User: The target is a bacterial cytotoxic translational repressor of a toxin-antitoxin stability system.

Target sequence: MPAKVPPFKLQFETIFLESYSRLKPTEQKVIDKAVRRLTTNPRHPSLAIHKAKNAEGKYAEGGNDVFIAYASKSLRVTFEYGPKPGMIAFRNCGYHETCERKI

Starting minibinder: DDDDDDDEEEEEESAEDEEREFMIKLMRQLIKKAEKLEKKATSEELKVEIEKFLIRLLRRLAGFENGEIPSNEEYIDIIFKSWREVVSLEKKAQ

A model of the two together, with the target as the first chain:
């Protein structure tokens, strides 16, 4: 059965990639899985996406909102929708304390 | 009246083009980083390792510039693997 919504197209902030590279290999796999889930189904229950309080994003396409997804109990991914319709821009990832400090 | 299909097609092409342009920019950034690491590397084995990485990046860059479109899974693999590899090479060059 064909998908009615195409997968999101992606871009990544440099800080996202730097944070990802500092994680242990097992943690990197967890982030990888969350990114893939976000790409195909942001409504997946495990992601438990919520809007970041008092954070302002770069892209008007996403209402300048920043979102936080769970990759696991301790790991988070932050992102916004944009810069174009149908895109996700990944902002940061890592342990929840790190992501809340630099969202 | 005849613009409905153009809007959907234009929107998808624009996002796809934006993603491709991001990947091209990333590959060029990684190539510059690897070239700097090659200059710093003191061991012949590390220089060869960096050169092999550079060849892979150049091949991927050429593909993207020629309009190749990877699957979403391949795209994520390329980004994460290439970034992991350049960080690994940076550590070896210290």
């Amino acid at each position: 059965m064909p998908a009615k919504v195409p997968p999101f197209k992606l871009q990544f902030e440099t800080i996202f990639l730097e944070s990802y590279s500092r994680l242990k290999p097992t943690e990197q796999k967890v982030i990888d899985k969350a990114v893939r889930r976000l790409t195909t189904n942001p409504r997946h229950p495990s992601l438990a996406i919520h809007k970041a309080k008092n954070a302002e994003g770069k892209y008007a396409e996403g209402g300048n909102d920043v979102f936080i997804a769970y990759a696991s109990k301790s790991l988070r991914v932050t992102f916004e929708y944009g810069p174009k319709p149908g895109m996700i821009a990944f902002r940061n990832c890592g342990y929840h304390e790190t992501c809340e400090r630099k969202i | 009246d005849d613009d409905d299909d153009d809007d959907e097609e234009e929107e998808e092409e624009s996002a796809e083009d934006e993603e491709r342009e991001f990947m091209i920019k990333l590959m060029r950034q990684l190539i510059k980083k690897a070239e700097k690491l090659e200059k710093k590397a003191t061991s012949e084995e590390l220089k060869v390792e960096i050169e092999k990485f550079l060849i892979r990046l150049l091949r991927r860059l050429a593909g993207f510039e020629n309009g190749e479109i990877p699957s979403n899974e391949e795209y994520i693999d390329i980004i994460f693997k290439s970034w992991r590899e350049v960080v690994s090479l940076e550590k070896k060059a210290q």

Advisor: All structures and binding outcomes here are computer predictions, not measurements.

User: Round 1 is E73D/D77T. Binder Glu73 grazes target Arg36, while binder Asp77 forms a salt bridge with it but lies near target Asp32. Does the pair raise, lower or preserve binding?

Advisor: It raises predicted binding and becomes the best design so far. Asp73 gains a salt bridge and a backbone hydrogen bond with Arg36, and Thr77 hydrogen-bonds to it too. Together they probably hold the arginine while easing repulsion from Asp32.

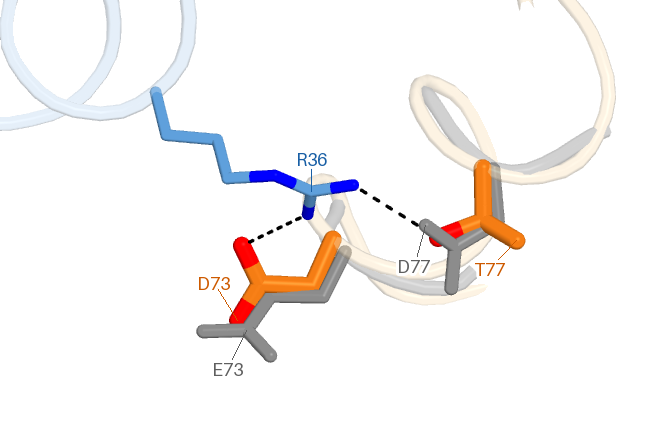
E73D/D77T beside target Arg36, with old side chains gray, new ones orange and the target blue. Only one of the repeated predictions is pictured each time, with dashes for its possible hydrogen bonds; the description keeps to bonds found in a majority of the models.

User: In the binder, Ser14 brushes target Lys84, and Trp83 rests on target Thr14 and Leu17, hydrogen-bonding to the latter's backbone. Does S14E/W83F at least match the best design so far?

Advisor: No, it is predicted to fall short. Glu14 remains peripheral, while Phe83 meets target Leu17 and Ser21. Phenylalanine lacks tryptophan's ring NH, so the lost hydrogen bond or the smaller ring may contribute.

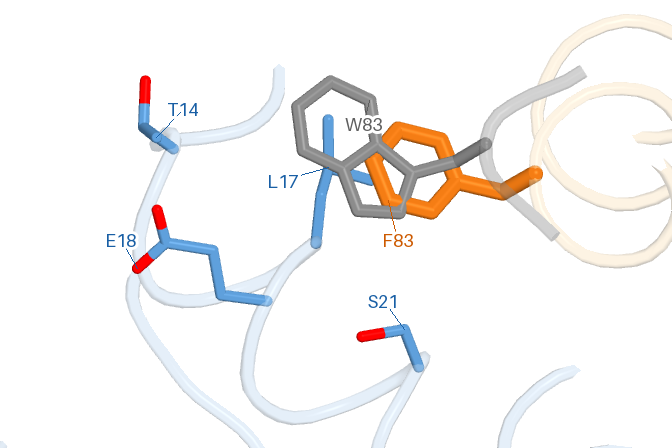
W83F with target Thr14, Leu17, Glu18 and Ser21.

User: Should I prioritize E19D/F80Y? Binder Glu19 touches target Lys9 and bonds to Leu10's backbone. Binder Phe80 sits among target Phe12, Phe16, Leu17, Tyr20, Asp32 and Val35.

Advisor: No, predicted binding falls sharply. No reliable bound arrangement emerges, so contacts cannot explain why. A shorter reach at 19 or a hydroxyl in the largely hydrophobic pocket could each hurt.

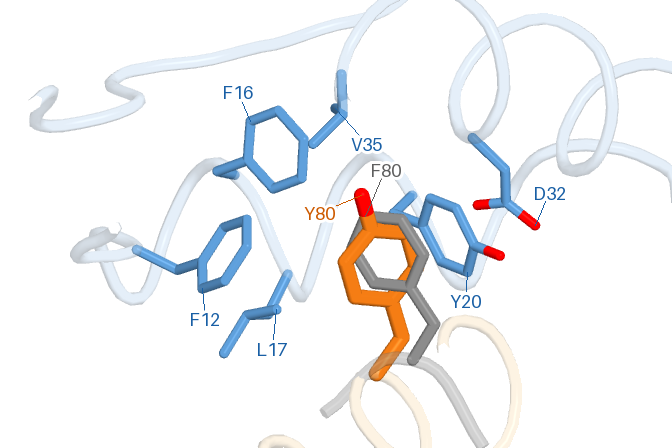
F80Y with target Phe12, Phe16, Leu17, Tyr20, Asp32 and Val35.

User: Consider S14E/Q29H in the binder's first helix, where Ser14 and Gln29 only skim target Lys84 and Thr14, respectively. What happens to binding?

Advisor: It is predicted to hold. Glu14 still skims Lys84, His29 has no lasting contact, and binder Glu11 gains a salt bridge to target Lys4. This tolerance points toward W83F as the likelier problem in round 2.

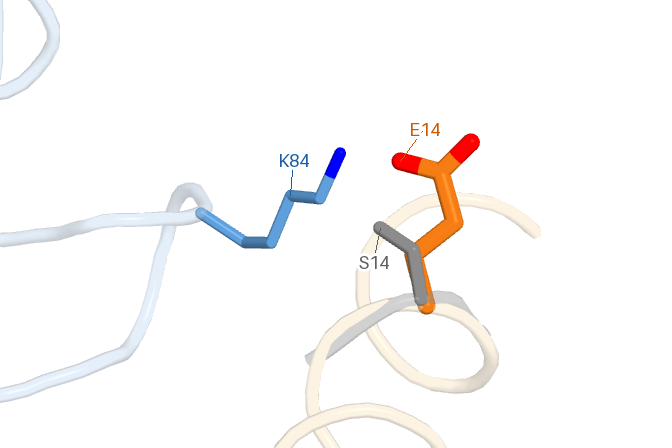
S14E beside target Lys84.

User: E9A/T42K changes two binder loop residues with no stable target contact. Is it as good as the best design so far?

Advisor: Yes, it about matches it in the predictions. Neither replacement engages the target, which probably explains the tie.

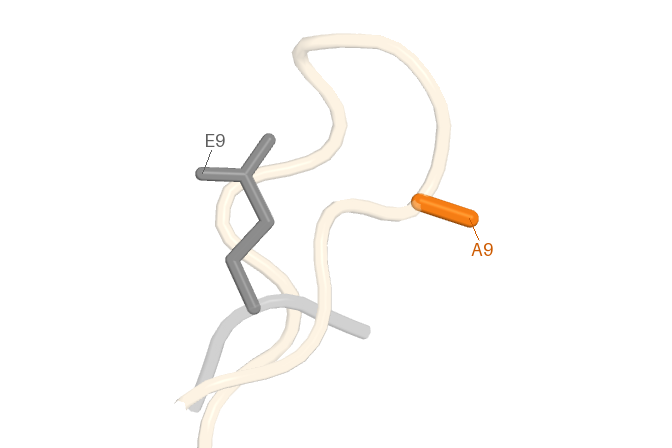
E9A, with the old binder overlaid on the new pose and no target residue near enough to draw.

User: Is F22G/F80K worth prioritizing? Binder Phe22 lies against target Gln11 and Phe12, and binder Phe80 fills the pocket.

Advisor: No, computed binding drops steeply. Gly22 hardly reaches Gln11, and Lys80 trades the pocket packing for a salt bridge to target Asp32. Several contacts with target Arg36 also vanish. A charge pair seemingly cannot replace both rings, and glycine may loosen the helix.

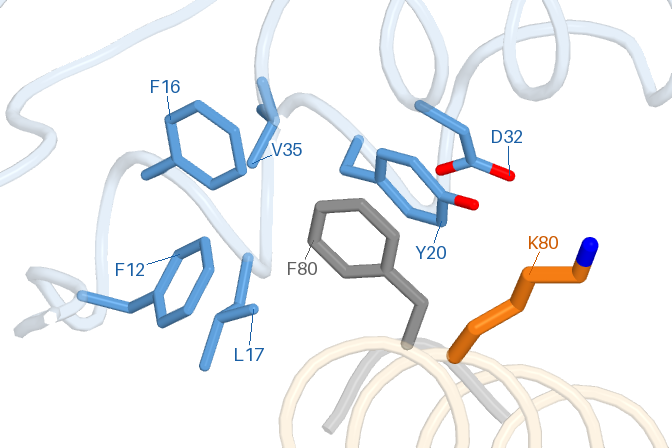
F80K with target Phe12, Phe16, Leu17, Tyr20, Asp32 and Val35.

User: S14Y/W83L revisits the binder's serine near target Lys84 and its tryptophan on target Thr14 and Leu17. Does binding rise, fall or hold?

Advisor: It is predicted to fall. Tyr14 stays marginal. Leu83 touches target Leu17 and Tyr20 without the backbone hydrogen bond, and binder Phe80 loses contact with Leu17. With round 2, this suggests that the site prefers tryptophan's broad ring.

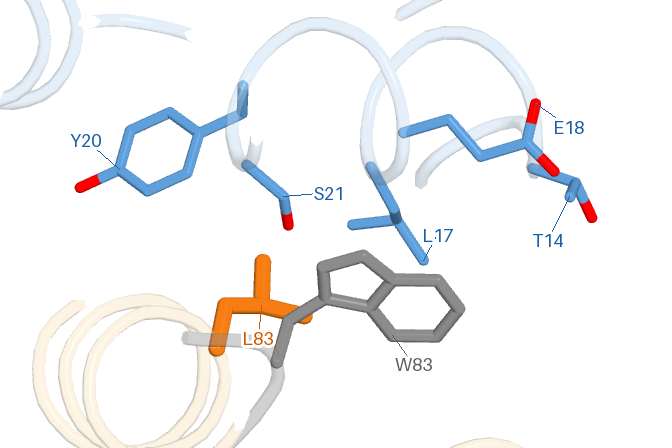
W83L with target Thr14, Leu17, Glu18, Tyr20 and Ser21.

User: Round 8 is S14Q/F80Y, changing that same edge serine and the binder's pocket phenylalanine. Does it keep up with the best design so far?

Advisor: No, its predicted binding is far weaker. Gln14 only brushes target Lys84. Tyr80 keeps most pocket contacts but loses target Val35, and binder Asp73 and Thr77 lose their hydrogen bonds to target Arg36. The added hydroxyl plausibly fits poorly and unsettles the binder's third helix.

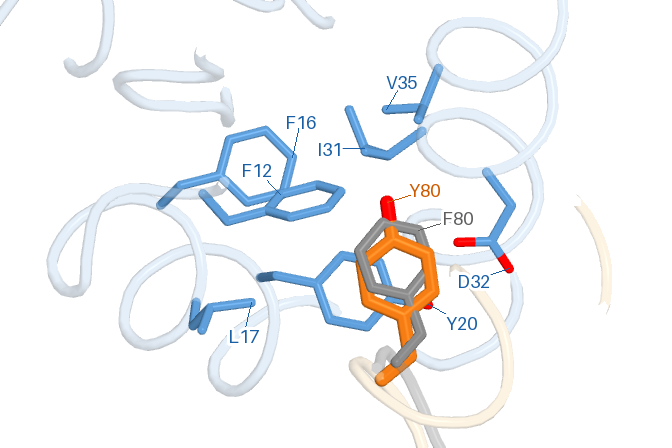
F80Y with target Phe12, Phe16, Leu17, Tyr20, Ile31, Asp32 and Val35.

User: Binder Glu18 rests against target Pro83, Lys84 and Met87, while binder Tyr75 lightly touches target Leu10. Should E18R/Y75P be high on my list?

Advisor: No, expected binding falls a long way. The complex is too uncertain to assign contacts. Proline could disrupt the third helix, and arginine could be repelled by Lys84, but both are guesses.

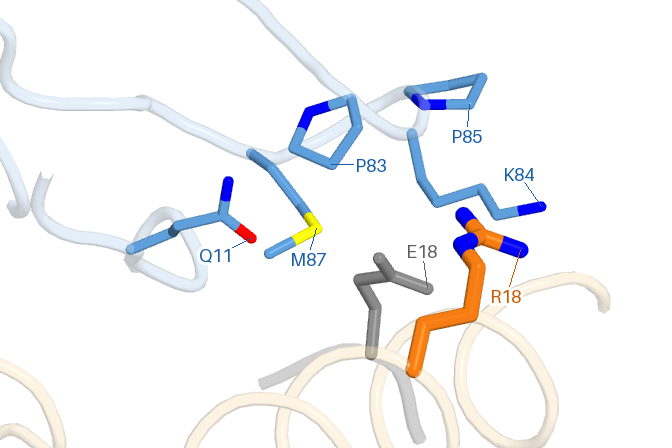
E18R overlaid on the earlier pose, with target Gln11, Pro83, Lys84, Pro85 and Met87.

User: How does E16D/N72F affect binding? Binder Glu16 grazes target Lys9, and binder Asn72 hydrogen-bonds to the backbone of target Phe8.

Advisor: It greatly lowers predicted binding, although Asp16 forms a salt bridge with Lys9 and Phe72 meets target Arg36, Thr39 and Thr40. The Phe8 bond disappears, as do binder Asp73's backbone bond with Arg36 and binder Ile76's contact with target Val35. The bulky ring may displace more useful interactions than it adds.

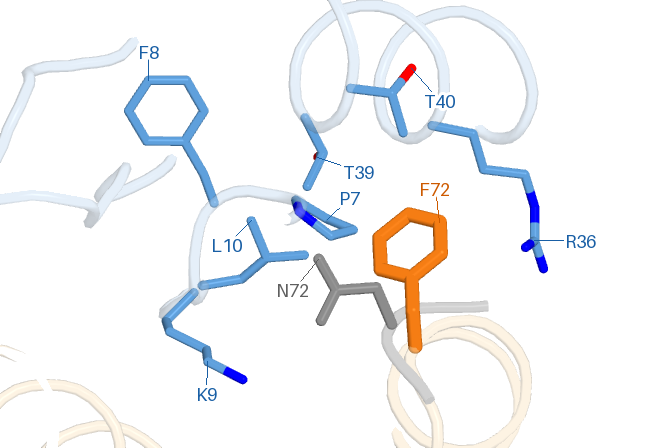
N72F with target Pro7, Phe8, Lys9, Leu10, Arg36, Thr39 and Thr40.

User: F80H/V87N alters the binder's pocket residue and its Val87, which touches target Ser21. Does it clear the bar of the best design so far?

Advisor: No, it is predicted to miss widely, with no dependable pose to inspect. Histidine may be too polar for the pocket, though the loss of valine could also matter.

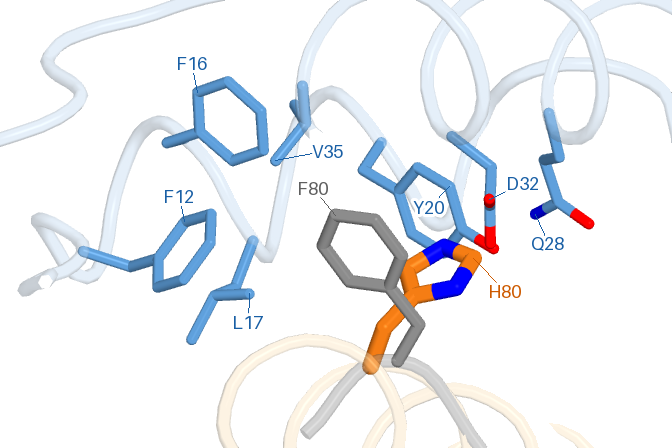
F80H overlaid on the earlier pose, with target residues including Phe12, Phe16, Tyr20 and Val35.

User: Would you prioritize E16K/I76L? Binder Glu16 skims target Lys9, and binder Ile76 nestles against target Leu10, Val35 and Arg36.

Advisor: No, modelled binding is much weaker. Lys16 lies against Lys9, Leu76 exchanges Arg36 for target Phe12, and binder Asn72, Asp73 and Thr77 all lose hydrogen bonds. Leucine's different branching may shift this stretch, and the neighboring lysines may repel.

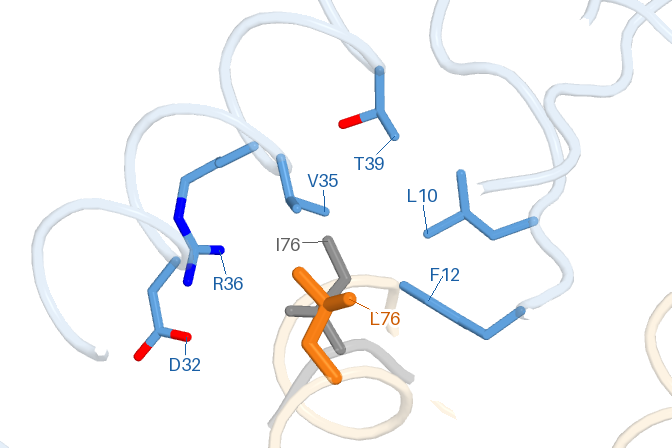
I76L with target Leu10, Phe12, Asp32, Val35, Arg36 and Thr39.

User: Consider E10G/S14A. Binder Glu10 is in a loop with no persistent target contact, and Ser14 just reaches target Lys84. Does binding change?

Advisor: Predicted binding is preserved. Gly10 and Ala14 are just as uninvolved, so these side chains probably contribute little.

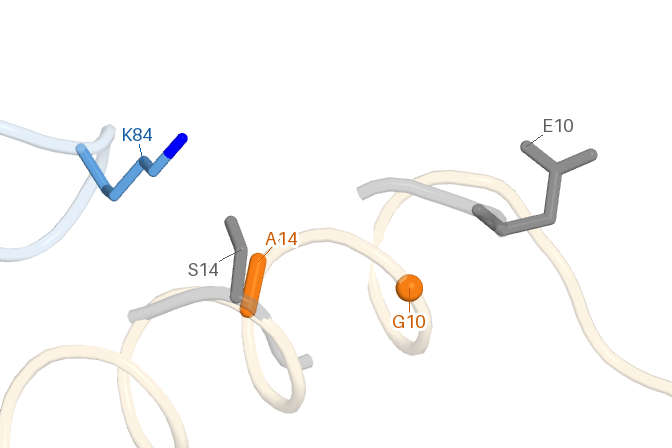
E10G/S14A with target Lys84.

User: Binder Asp73 pairs with target Arg36, while binder Arg84 touches target Tyr20 and Gln28, hydrogen-bonding to the tyrosine. Does D73E/R84N measure up to the best design so far?

Advisor: Yes, it is predicted to match it, so the round 1 design stays. Glu73 hardly contacts Arg36, and Asn84 hydrogen-bonds to Gln28. Unless the mutations offset each other, Asp73's salt bridge is dispensable, hinting that D77T mattered in round 1.

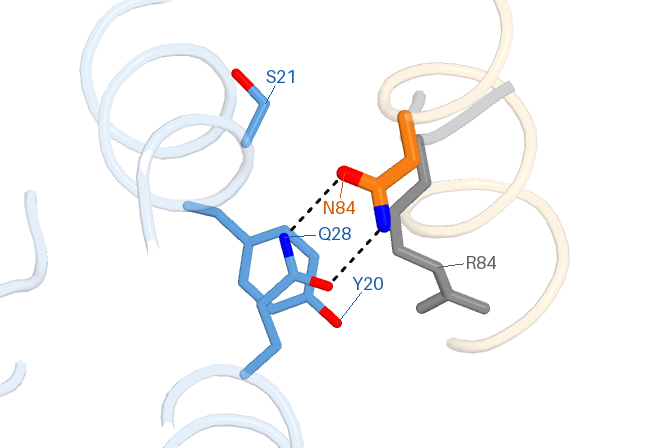
R84N with target Tyr20, Ser21 and Gln28.

User: Should I prioritize D7G/F22N? Binder Asp7 is a loop residue without a steady partner, and binder Phe22 leans on target Gln11 and Phe12.

Advisor: Yes, predicted binding rises, and both mutations carry forward. Gly7 remains unengaged, while Asn22 keeps Gln11 and hydrogen-bonds to Phe12's backbone. Binder Gln29 now bonds to target Thr14, and binder Lys33 forms a salt bridge with target Glu18. Meanwhile, binder Ile79 leaves Phe12 and binder Trp83 loses its backbone bond. The new polar contacts probably outweigh these losses, though neither mutation is tested alone.

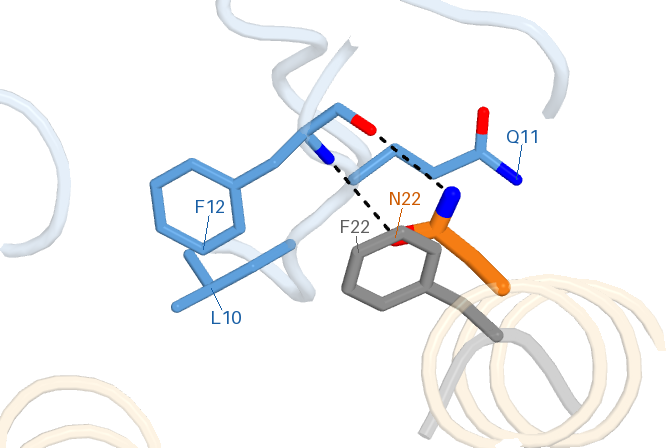
F22N with target Leu10, Gln11 and Phe12.

User: Take D73S/F80Y, with binder Asp73 still holding target Arg36 and Phe80 in the pocket. Does it raise, lower or preserve binding?

Advisor: It lowers predicted binding sharply. Ser73 scarcely reaches Arg36, Tyr80 again misses target Val35, and binder Lys33 loses its salt bridge. Every variant containing F80Y fares far worse, making the hydroxyl the likely cause.

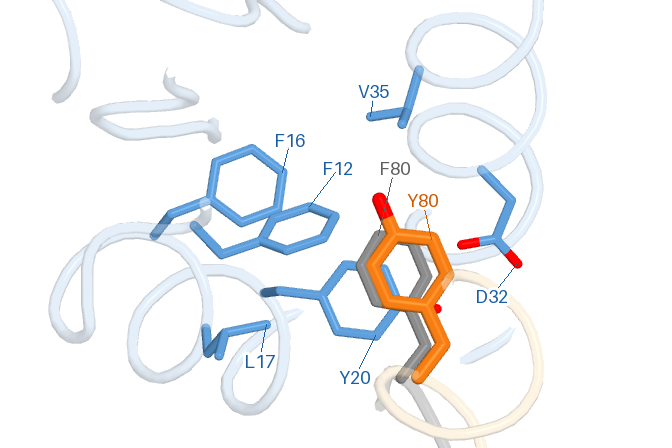
F80Y with target Phe12, Phe16, Leu17, Tyr20, Asp32 and Val35.

User: Which design is best overall?

Advisor: The round 15 design, carrying D7G/F22N/E73D/D77T. It is predicted to bind far better than the start, with a confidently modelled interface.

Final sequence: DDDDDDGEEEEEESAEDEERENMIKLMRQLIKKAEKLEKKATSEELKVEIEKFLIRLLRRLAGFENGEIPSNDEYITIIFKSWREVVSLEKKAQ

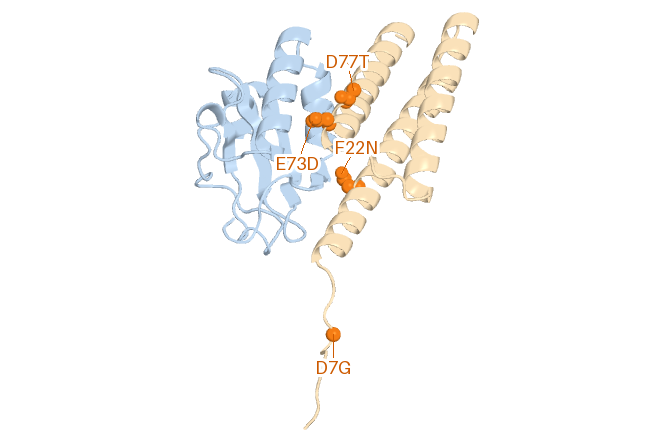
The final complex, with the target pale blue, the binder pale orange and side chains changed from the start as orange spheres.

User: What does this target want from a binder?

Advisor: The predictions favor a closely fitted hydrophobic face on the binder's third helix: Phe80 in the pocket around target Phe12, Phe16 and Val35, branched Ile76 against target Leu10, Val35 and Arg36, and broad Trp83 over target Thr14 and Leu17.

Around it they favor small polar side chains. Binder Asn22 and Asn72 bond to the target's backbone, and neutral Thr77 engages target Arg36 without placing a negative charge near target Asp32. Binder position 14 and the loop positions tried appear tolerant.

They argue against tyrosine, histidine or lysine at binder position 80, smaller residues at 83, leucine at 76, a bulky ring at 72 and proline within the third helix. Since every round pairs mutations, these preferences are inferences, best supported for Phe80.